# Side-chain preferences of a minibinder against stage V sporulation protein S

The target is stage V sporulation protein S from Erysipelotrichales, possibly a single domain of it.

Target sequence: MKNGNKVMKITKGVIRTEEGIQDIPAYVTKCSSSLMHFLEEGSTVTIKAMGNRAIANTMKTIARAGKLLETENKILEISTPVFILEKIADTDSELAVFNINVSVR

Starting binder sequence: SFEEDFLKSLVEIAKTFPNIEFFATLFDYLRENSDDDDEVNKFLLKLLERLSKEGIKISKEDLISEMEKISSSS

Backbone model:
């Protein structure tokens, strides 16, 4: 049963603290858990990422979800990525955002 | 390491989805969005070596040709 489409943003996985910029602990694991939640509902998921670090985290997230689905005899389906121009908040400027669609086959 | 984990993830994706268009699109973007094309090219060569060891046949020549098609159409 398919439950429509969900949108996830995956970032480079850092936060600003009083001590400076730090990696978010277990960021990929957290992203994979969220992705699995949507996929187990029967949703398709559009993952959006901007920049090479965020794209790397997206690939790691997808790979981890795929391995988890294998234990359930399910196969993750992924699309060829596309770039979509999106408006930068509070500006008239646009940037190309990496988009990839994921579903369970 | 970050690079090694990324490389391993791409190998895992290729095991079930060895699609040349997917990897060409990805690497074209990485190259366009990088300050250092040589670093991206070096990473691609590492990936192709790993894929060859896994028996996954994505030709370097075919991949580069596909990347050039994507770049020229944009």
């Amino acid at each position: 049963m398919k439950n429509g489409n969900k949108v996830m943003k995956i970032t480079k996985g850092v936060i600003r603290t009083e001590e400076g910029i730090q990696d978010i602990p277990a960021y990929v694991t957290k992203c994979s858990s969220s992705l699995m939640h949507f996929l187990e509902e029967g949703s398709t998921v559009t993952i959006k990422a901007m920049g090479n670090r965020a794209i790397a985290n997206t690939m790691k997230t997808i790979a981890r979800a795929g391995k988890l689905l294998e234990t359930e005899n399910k196969i993750l389906e992924i699309s060829t990525p596309v770039f979509i121009l999106e408006k930068i908040a509070d500006t008239d400027s646009e940037l190309a955002v990496f988009n990839i669609n994921v579903s369970v086959r | 390491s970050f690079e090694e984990d990324f490389l391993k993830s791409l190998v895992e994706i290729a095991k079930t989805f060895p699609n040349i268009e997917f990897f060409a699109t990805l690497f074209d973007y990485l190259r366009e969005n990088s300050d250092d094309d040589d670093e991206v090219n070096k990473f691609l060569l590492k990936l192709l070596e790993r894929l060859s060891k896994e028996g996954i046949k994505i030709s370097k020549e075919d991949l580069i040709s596909e990347m050039e098609k994507i770049s020229s159409s944009s």

All structures here are computed, and every verdict on binding is a prediction drawn from a modelled interface rather than a measurement.

## The aromatic residues and their neighbours

As for the first mutation, phenylalanine 6 to isoleucine, the binder is predicted to bind worse. In the binder's first helix, Phe6 rests against target Ala56 and Met59, whereas isoleucine reaches only Ala56. The shorter, branched side chain probably covers this nonpolar patch less well, and the starting design remains the baseline.

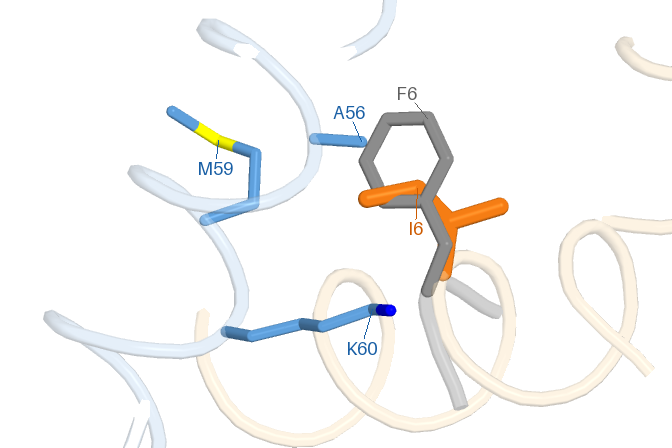
Phenylalanine 6 to isoleucine near target Ala56, Met59 and Lys60, with the old side chain gray, the new one orange and target residues blue. Each close-up shows one of several predicted models, with close polar atoms joined by dashes; the text follows the consensus of the predictions, so the two can differ.

Should aspartate 5 to asparagine, glutamate 12 to arginine and leucine 26 to methionine be adopted, the target is expected to be held far more weakly. The binder settles into a different pose. Position 5 leaves target Lys60 for Ile78, position 12 leaves target Lys67 to hydrogen-bond with the backbone of Pro81, and position 26 stays marginal. No single mutation can be blamed.

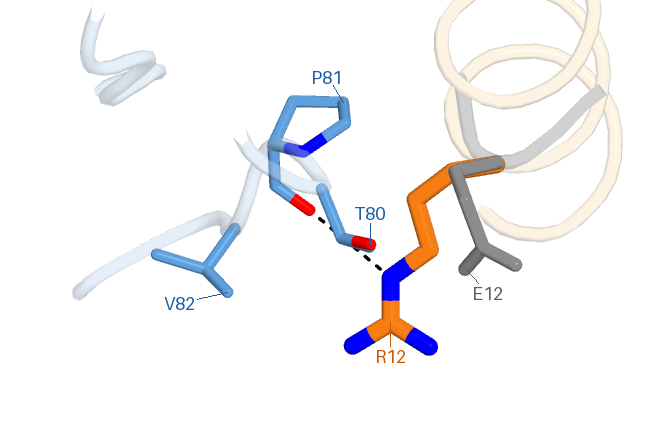
Glutamate 12 to arginine near target Thr80, Pro81 and Val82, with the old binder laid onto the new pose.

Under phenylalanine 22 to valine, predicted affinity goes down. From the binder's second helix, Phe22 spans target Met59, Ile78, Pro81 and Ile100. Valine retains only Ile78 and Pro81, suggesting that this hydrophobic hollow needs a larger side chain.

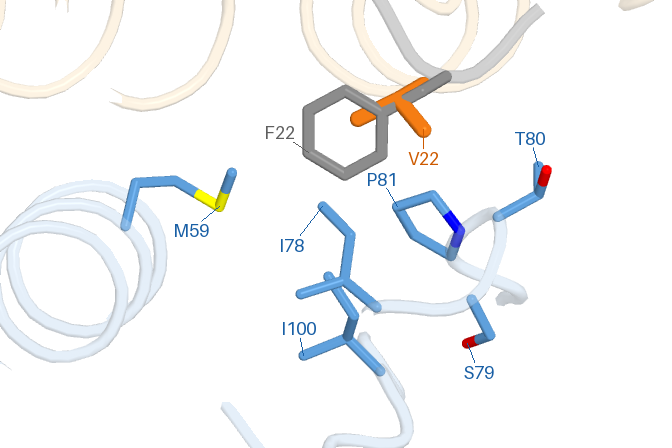
Phenylalanine 22 to valine among target Met59, Ile78, Pro81 and Ile100.

When it comes to phenylalanine 6 to tyrosine, serine 9 to alanine and threonine 16 to arginine, predicted binding gets better. Tyr6 preserves the ring's contacts with target Ala56 and Met59, while Ala9, which suits a helix, adds target Met59 to the existing contact with Lys60. Where Thr16 only grazed target Glu70, Arg16 forms a salt bridge with it and lies against target Lys67. The bridge is a plausible contributor, although this step cannot apportion credit. All three mutations enter the baseline.

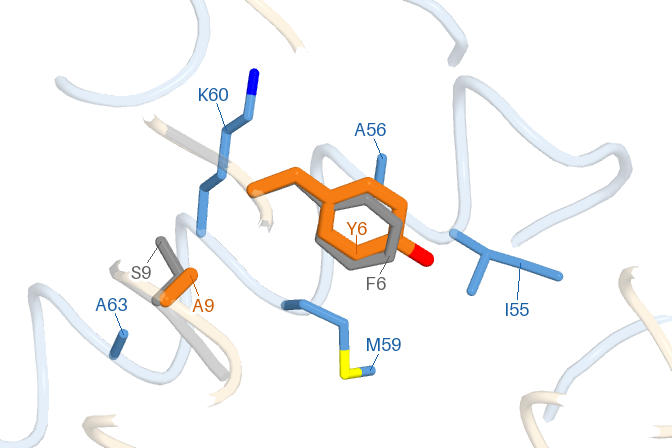
Phenylalanine 6 to tyrosine and serine 9 to alanine near target Ala56, Met59 and Lys60.

## The connecting loop and the interface rim

As for phenylalanine 17 to histidine, the binder ends up binding worse in the model. Phe17, in the loop between the binder's first two helices, leans on target Ile78 and Ser79. Histidine keeps Ile78, trades Ser79 for Glu77 and hydrogen-bonds to the backbone of target Leu76. That bond apparently does not compensate for a more polar ring beside the target's isoleucine.

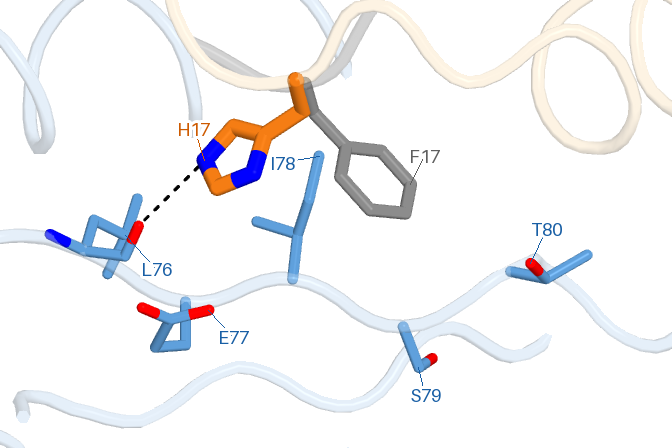
Phenylalanine 17 to histidine beside target Leu76, Glu77, Ile78 and Ser79.

Should arginine 16 to tyrosine, phenylalanine 17 to isoleucine and tyrosine 29 to histidine be adopted, the target is predicted to be held about equally tightly. Tyr16 replaces the salt bridge with hydrogen bonds to target Glu70 and the Gly66 backbone, and reaches target Ile75, Leu76 and Ile78. Ile17 keeps the phenylalanine's partners. His29 retains target Phe83 but gives up Gly51, Asn52 and Ile55. Gains and losses may cancel, and the baseline stands.

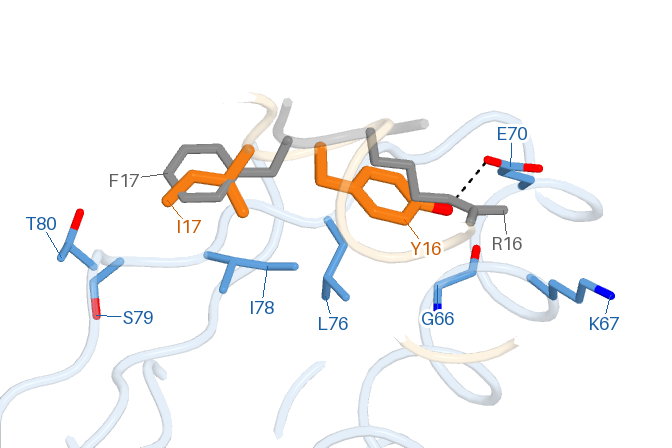
Arginine 16 to tyrosine and phenylalanine 17 to isoleucine near target Gly66, Glu70, Leu76 and Ile78.

Under phenylalanine 2 to leucine, glutamate 21 to tyrosine and asparagine 33 to alanine, computed affinity holds roughly steady. Near the binder's N-terminus, Leu2 loses hold of target Arg53 and Ala56. In the second helix, Ala33 lacks the backbone hydrogen bond to target Asn52, and position 21 still only brushes target Thr80. These peripheral contacts seem dispensable in this combination, which is not retained.

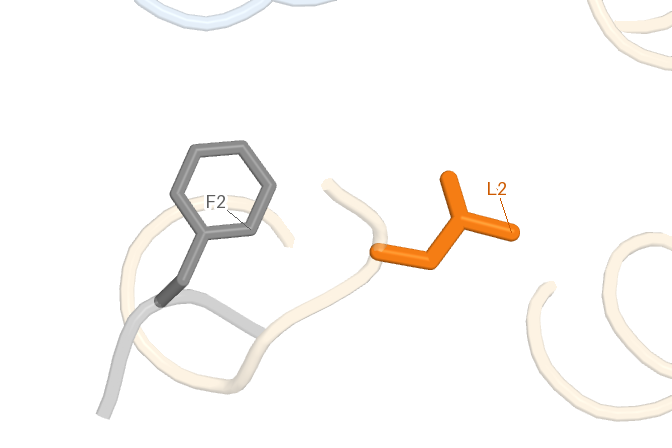
Phenylalanine 2 to leucine, with the old binder laid onto the new pose and no target residue close enough to draw.

Now, when it comes to glutamate 21 to lysine alone, predicted binding improves. Both side chains merely skim target Thr80, and the only new contact is between binder Glu12 and target Ala63. The charge reversal may act indirectly, but the contacts offer no clear explanation. Lys21 joins the baseline.

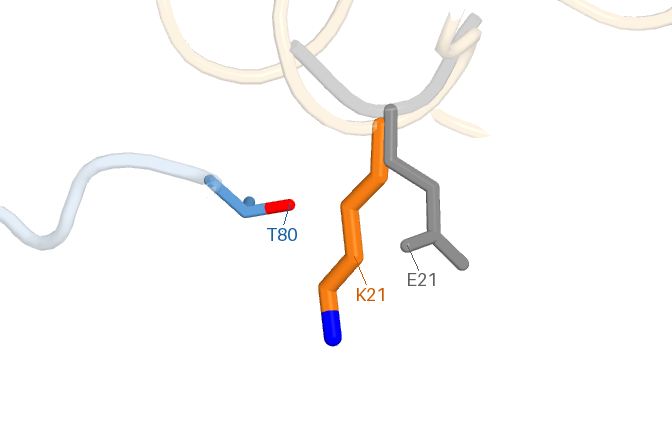
Glutamate 21 to lysine beside target Thr80.

## Along the target's helix and strand

As for aspartate 5 to glutamate, leucine 10 to valine and glutamate 12 to glycine, the binder is predicted to bind far worse. Glu5 comes closer to target Lys60 and Val10 still meets target Met59, but Gly12 abandons target Ala63 and Lys67. Glycine and valine also favor helices less than the residues they replace, so the first helix may be destabilized.

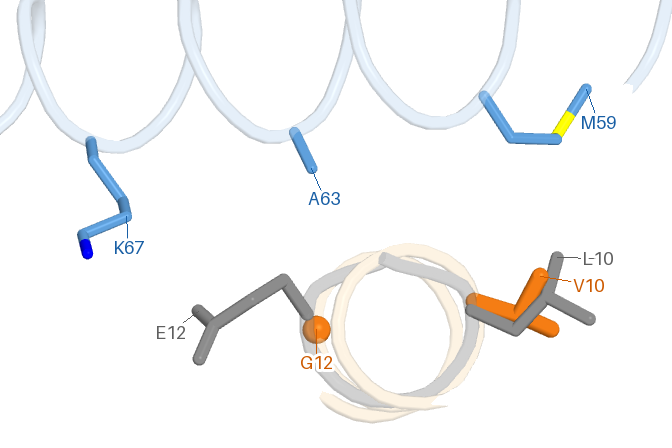
Leucine 10 to valine and glutamate 12 to glycine facing target Met59, Ala63 and Lys67.

Should arginine 16 to glutamate be adopted, the modelled hold on the target will be far weaker. Contact with target Gly66 disappears, and the salt bridge to target Glu70 gives way to two neighbouring negative charges. Since neutral tyrosine was tolerated here in combination, repulsion may matter beyond the loss of the bridge.

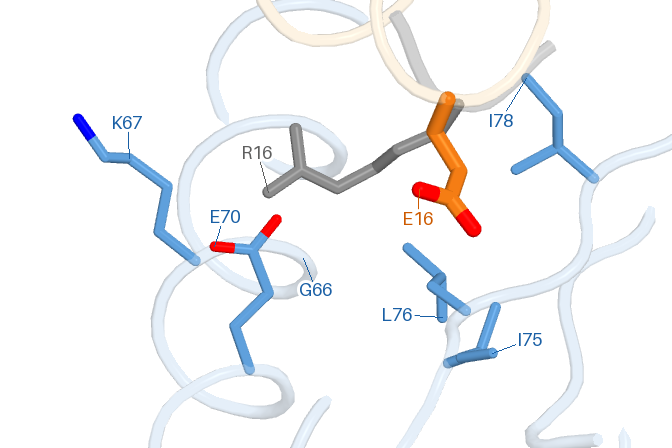
Arginine 16 to glutamate near target Gly66, Lys67 and Glu70.

Under tyrosine 6 to tryptophan, phenylalanine 22 to tryptophan and leucine 26 to isoleucine, predicted affinity drops sharply. Yet each residue gains partners on the target: Trp6 adds Ile55, Trp22 adds Ile78 and a hydrogen bond to the Ser79 backbone, and Ile26 meets Phe98. Elsewhere, binder Glu3 loses its salt bridge to target Lys60 as Asp5 takes it up, and binder Phe17 and Asn33 lose contacts. The larger rings may disturb the fit, though neither is tested alone.

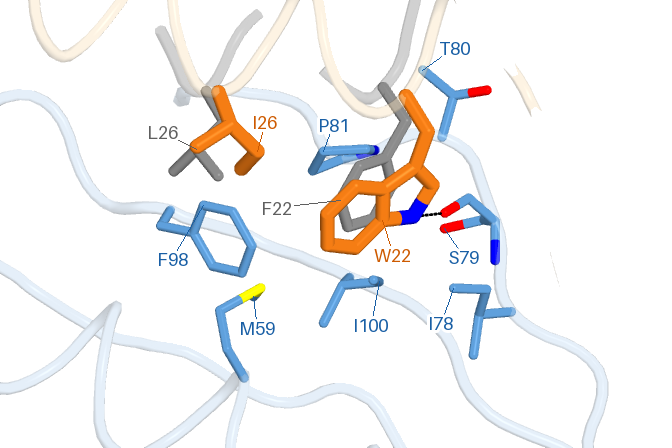
Phenylalanine 22 to tryptophan and leucine 26 to isoleucine near target Met59, Ser79, Pro81, Phe98 and Ile100.

With arginine 16 to lysine, tyrosine 29 to glutamine and asparagine 33 to isoleucine, predicted binding gets much worse. Lys16 preserves the bridge to target Glu70, which directs suspicion to the second helix. There, Gln29 keeps target Phe83 but leaves Asn52 and Ile55 for Val82 and the Pro81 backbone. Ile33 exchanges a hydrogen bond to target Asn52 for packing against Gly51, Asn52 and Phe83.

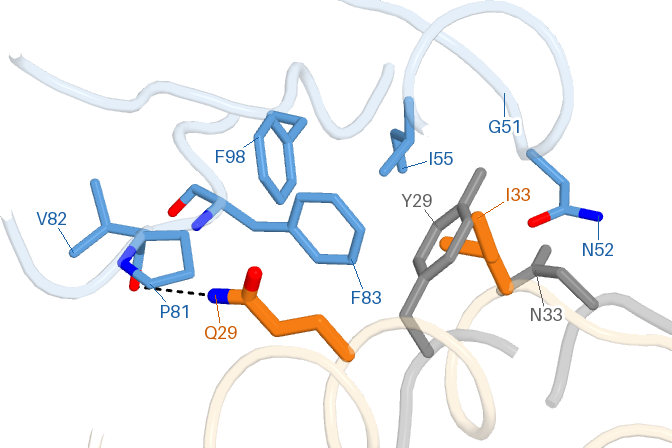
Tyrosine 29 to glutamine and asparagine 33 to isoleucine near target Asn52, Ile55, Pro81 and Phe83.

As for leucine 10 to valine, glutamate 12 to lysine and arginine 16 to alanine, the binder fares far worse in the prediction. No reliable pose emerges, so new contacts cannot be assigned. On the baseline's geometry, the mutations would shorten a partner of target Met59, put a positive charge beside target Lys67 and remove the bridge to target Glu70.

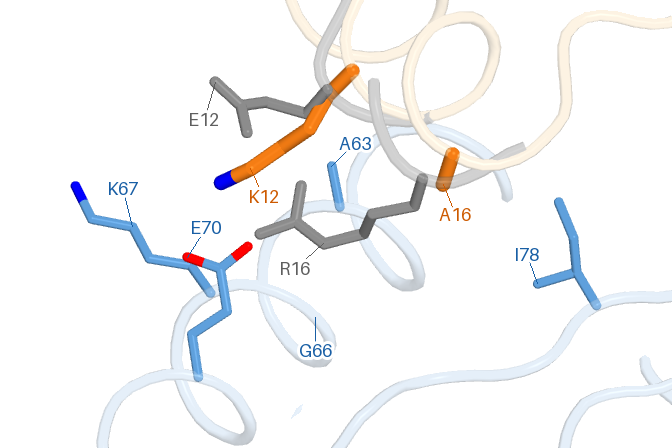
Glutamate 12 to lysine and arginine 16 to alanine, shown with target Ala63, Lys67 and Glu70.

Should glutamate 12 to tryptophan be adopted, the target is expected to be held more weakly. Trp12 keeps target Ala63 and Lys67 and takes over target Gly66, which binder Arg16 loses. The ring may crowd its neighbour, and it removes a negative charge near the target's lysine.

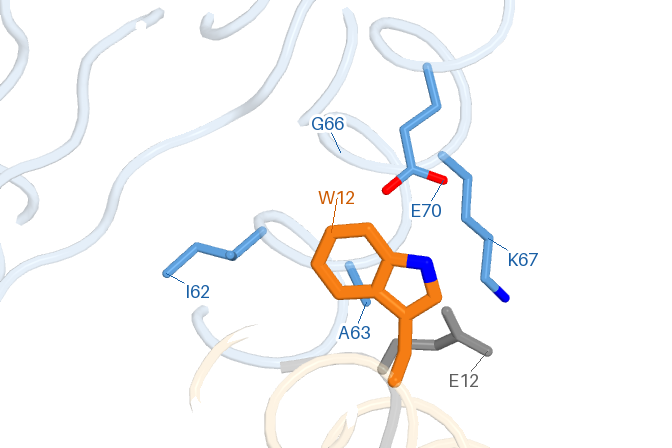
Glutamate 12 to tryptophan against target Ala63, Gly66 and Lys67.

## Around target Asn52 and Lys60

Under leucine 30 to methionine, computed affinity goes down. Either residue, in the binder's second helix, makes only glancing contact with target Asn52. Distant contacts shift, including loss of the bridge from binder Glu3 to target Lys60, but nothing local explains the decline.

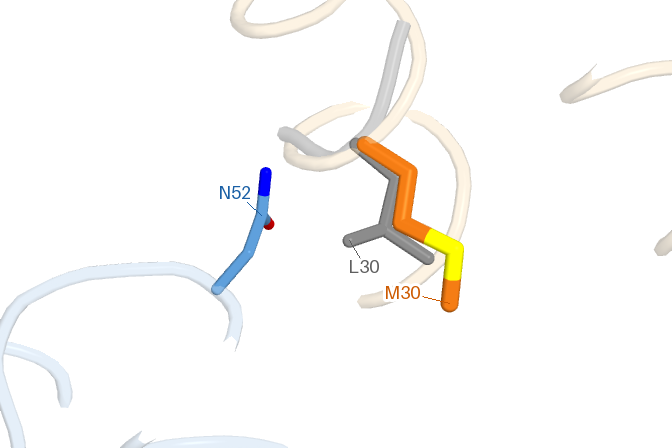
Leucine 30 to methionine beside target Asn52.

When it comes to glutamate 3 to arginine, leucine 10 to phenylalanine and asparagine 33 to serine, predicted binding deteriorates greatly. Arg3 forfeits the bridge to target Lys60, which passes to binder Asp5, and approaches the like-charged target Arg53. Phe10 keeps target Met59, but binder Tyr6 loses it. Ser33 still hydrogen-bonds to target Asn52. Repulsion and crowding are both possible causes.

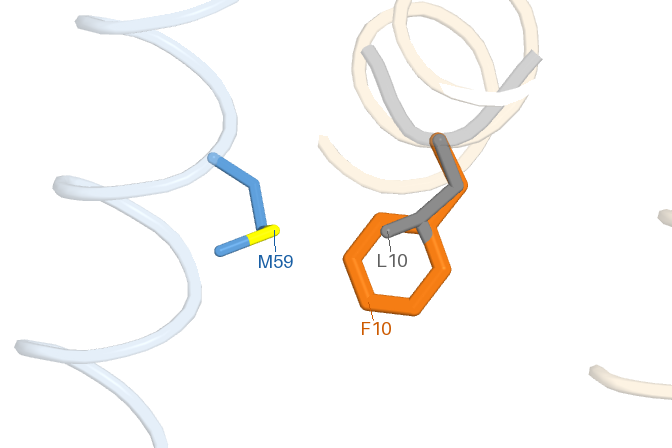
Leucine 10 to phenylalanine against target Met59.

As for isoleucine 13 to arginine, tyrosine 29 to serine and asparagine 33 to threonine, the binder is expected to bind far worse, and the model cannot place it with confidence. In the baseline, Ile13 lies on target Met59 and Ile62, Tyr29 covers target Asn52, Ile55 and Phe83, and Asn33 hydrogen-bonds to target Asn52. Putting a charge on one hydrophobic patch while uncovering another could account for the result.

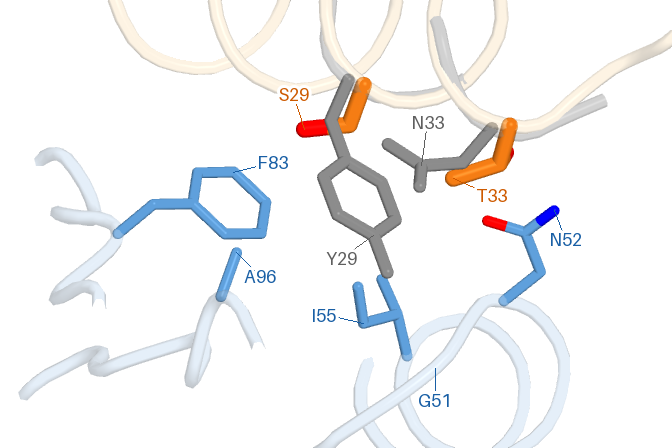
Tyrosine 29 to serine and asparagine 33 to threonine near target Asn52, Ile55 and Phe83, with the variant laid onto the earlier pose.

Should aspartate 5 to tyrosine be adopted, the predicted hold on the target will be far weaker. Tyr5 rests on target Lys60, which aspartate only brushed. Further along the first helix, Ala9, Glu12 and Arg16 lose target Met59, Ala63 and Gly66 respectively, perhaps because the helix shifts.

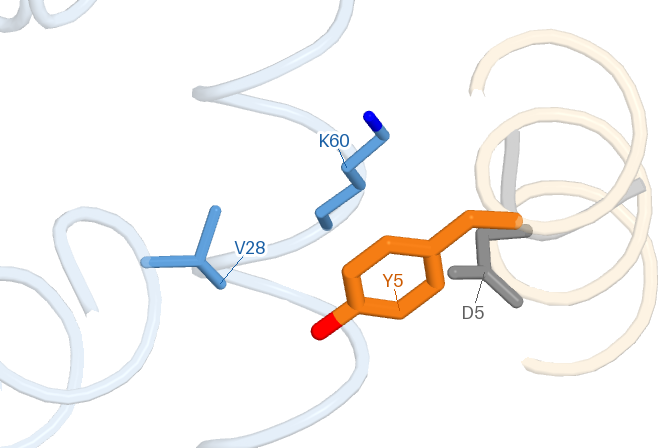
Aspartate 5 to tyrosine near target Val28 and Lys60.

Under aspartate 5 to tryptophan, predicted affinity holds about steady, and the baseline is kept. Trp5 meets target Lys60 and Val28 while the other contacts persist. Neither bulk nor loss of charge alone can therefore explain the tyrosine result.

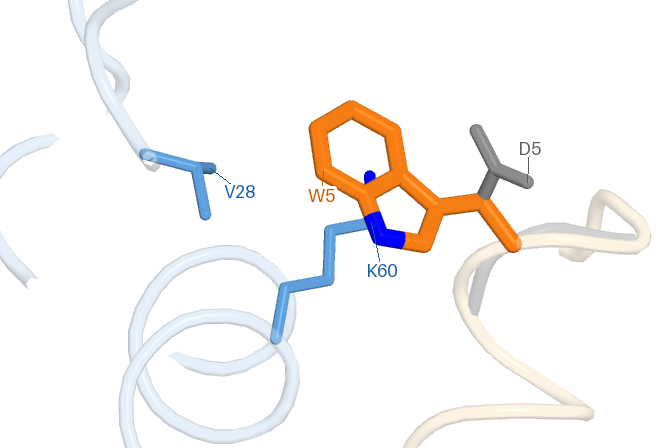
Aspartate 5 to tryptophan near target Val28 and Lys60.

## What the predictions favor

The best design carries Tyr6, Ala9, Arg16 and Lys21. It has a confidently modelled interface and is predicted to bind far better than the starting design.

Final binder sequence: SFEEDYLKALVEIAKRFPNIKFFATLFDYLRENSDDDDEVNKFLLKLLERLSKEGIKISKEDLISEMEKISSSS

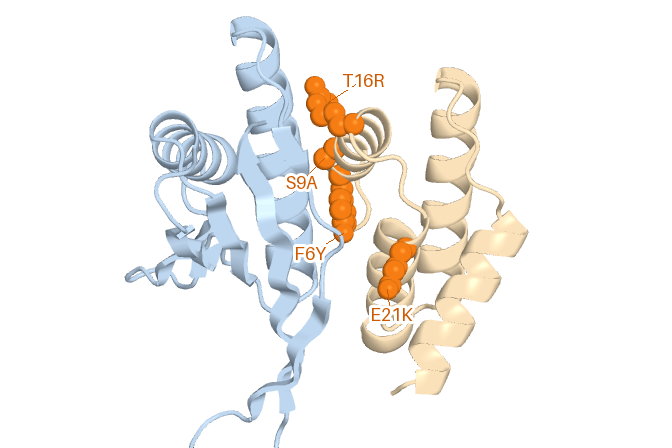
The final complex, with the target pale blue, the binder pale orange and the side chains that differ from the start as orange spheres.

The predictions favor a hydrophobic centre around target Met59, formed by an aromatic ring at binder position 6, Ala9, Leu10, Ile13 and Phe22, which also reaches target Pro81 and Ile100. They favor a nonpolar residue at 17 against target Ile78 and, on evidence from combined mutations only, a ring at 29 against target Phe83.

Around this centre, the preferred charges complement the target's: Glu3 by Lys60, Glu12 by Lys67 and Arg16 by Glu70. Binder Asn33 and Ser34 hydrogen-bond to target Asn52, although the former seems replaceable. Lys21 and Leu30 are preferred for reasons the contacts leave open.

The models argue against shrinking the rings at 6 and 22 to branched aliphatic residues, placing like charges together, especially at 16, and adding bulk merely to gain contacts.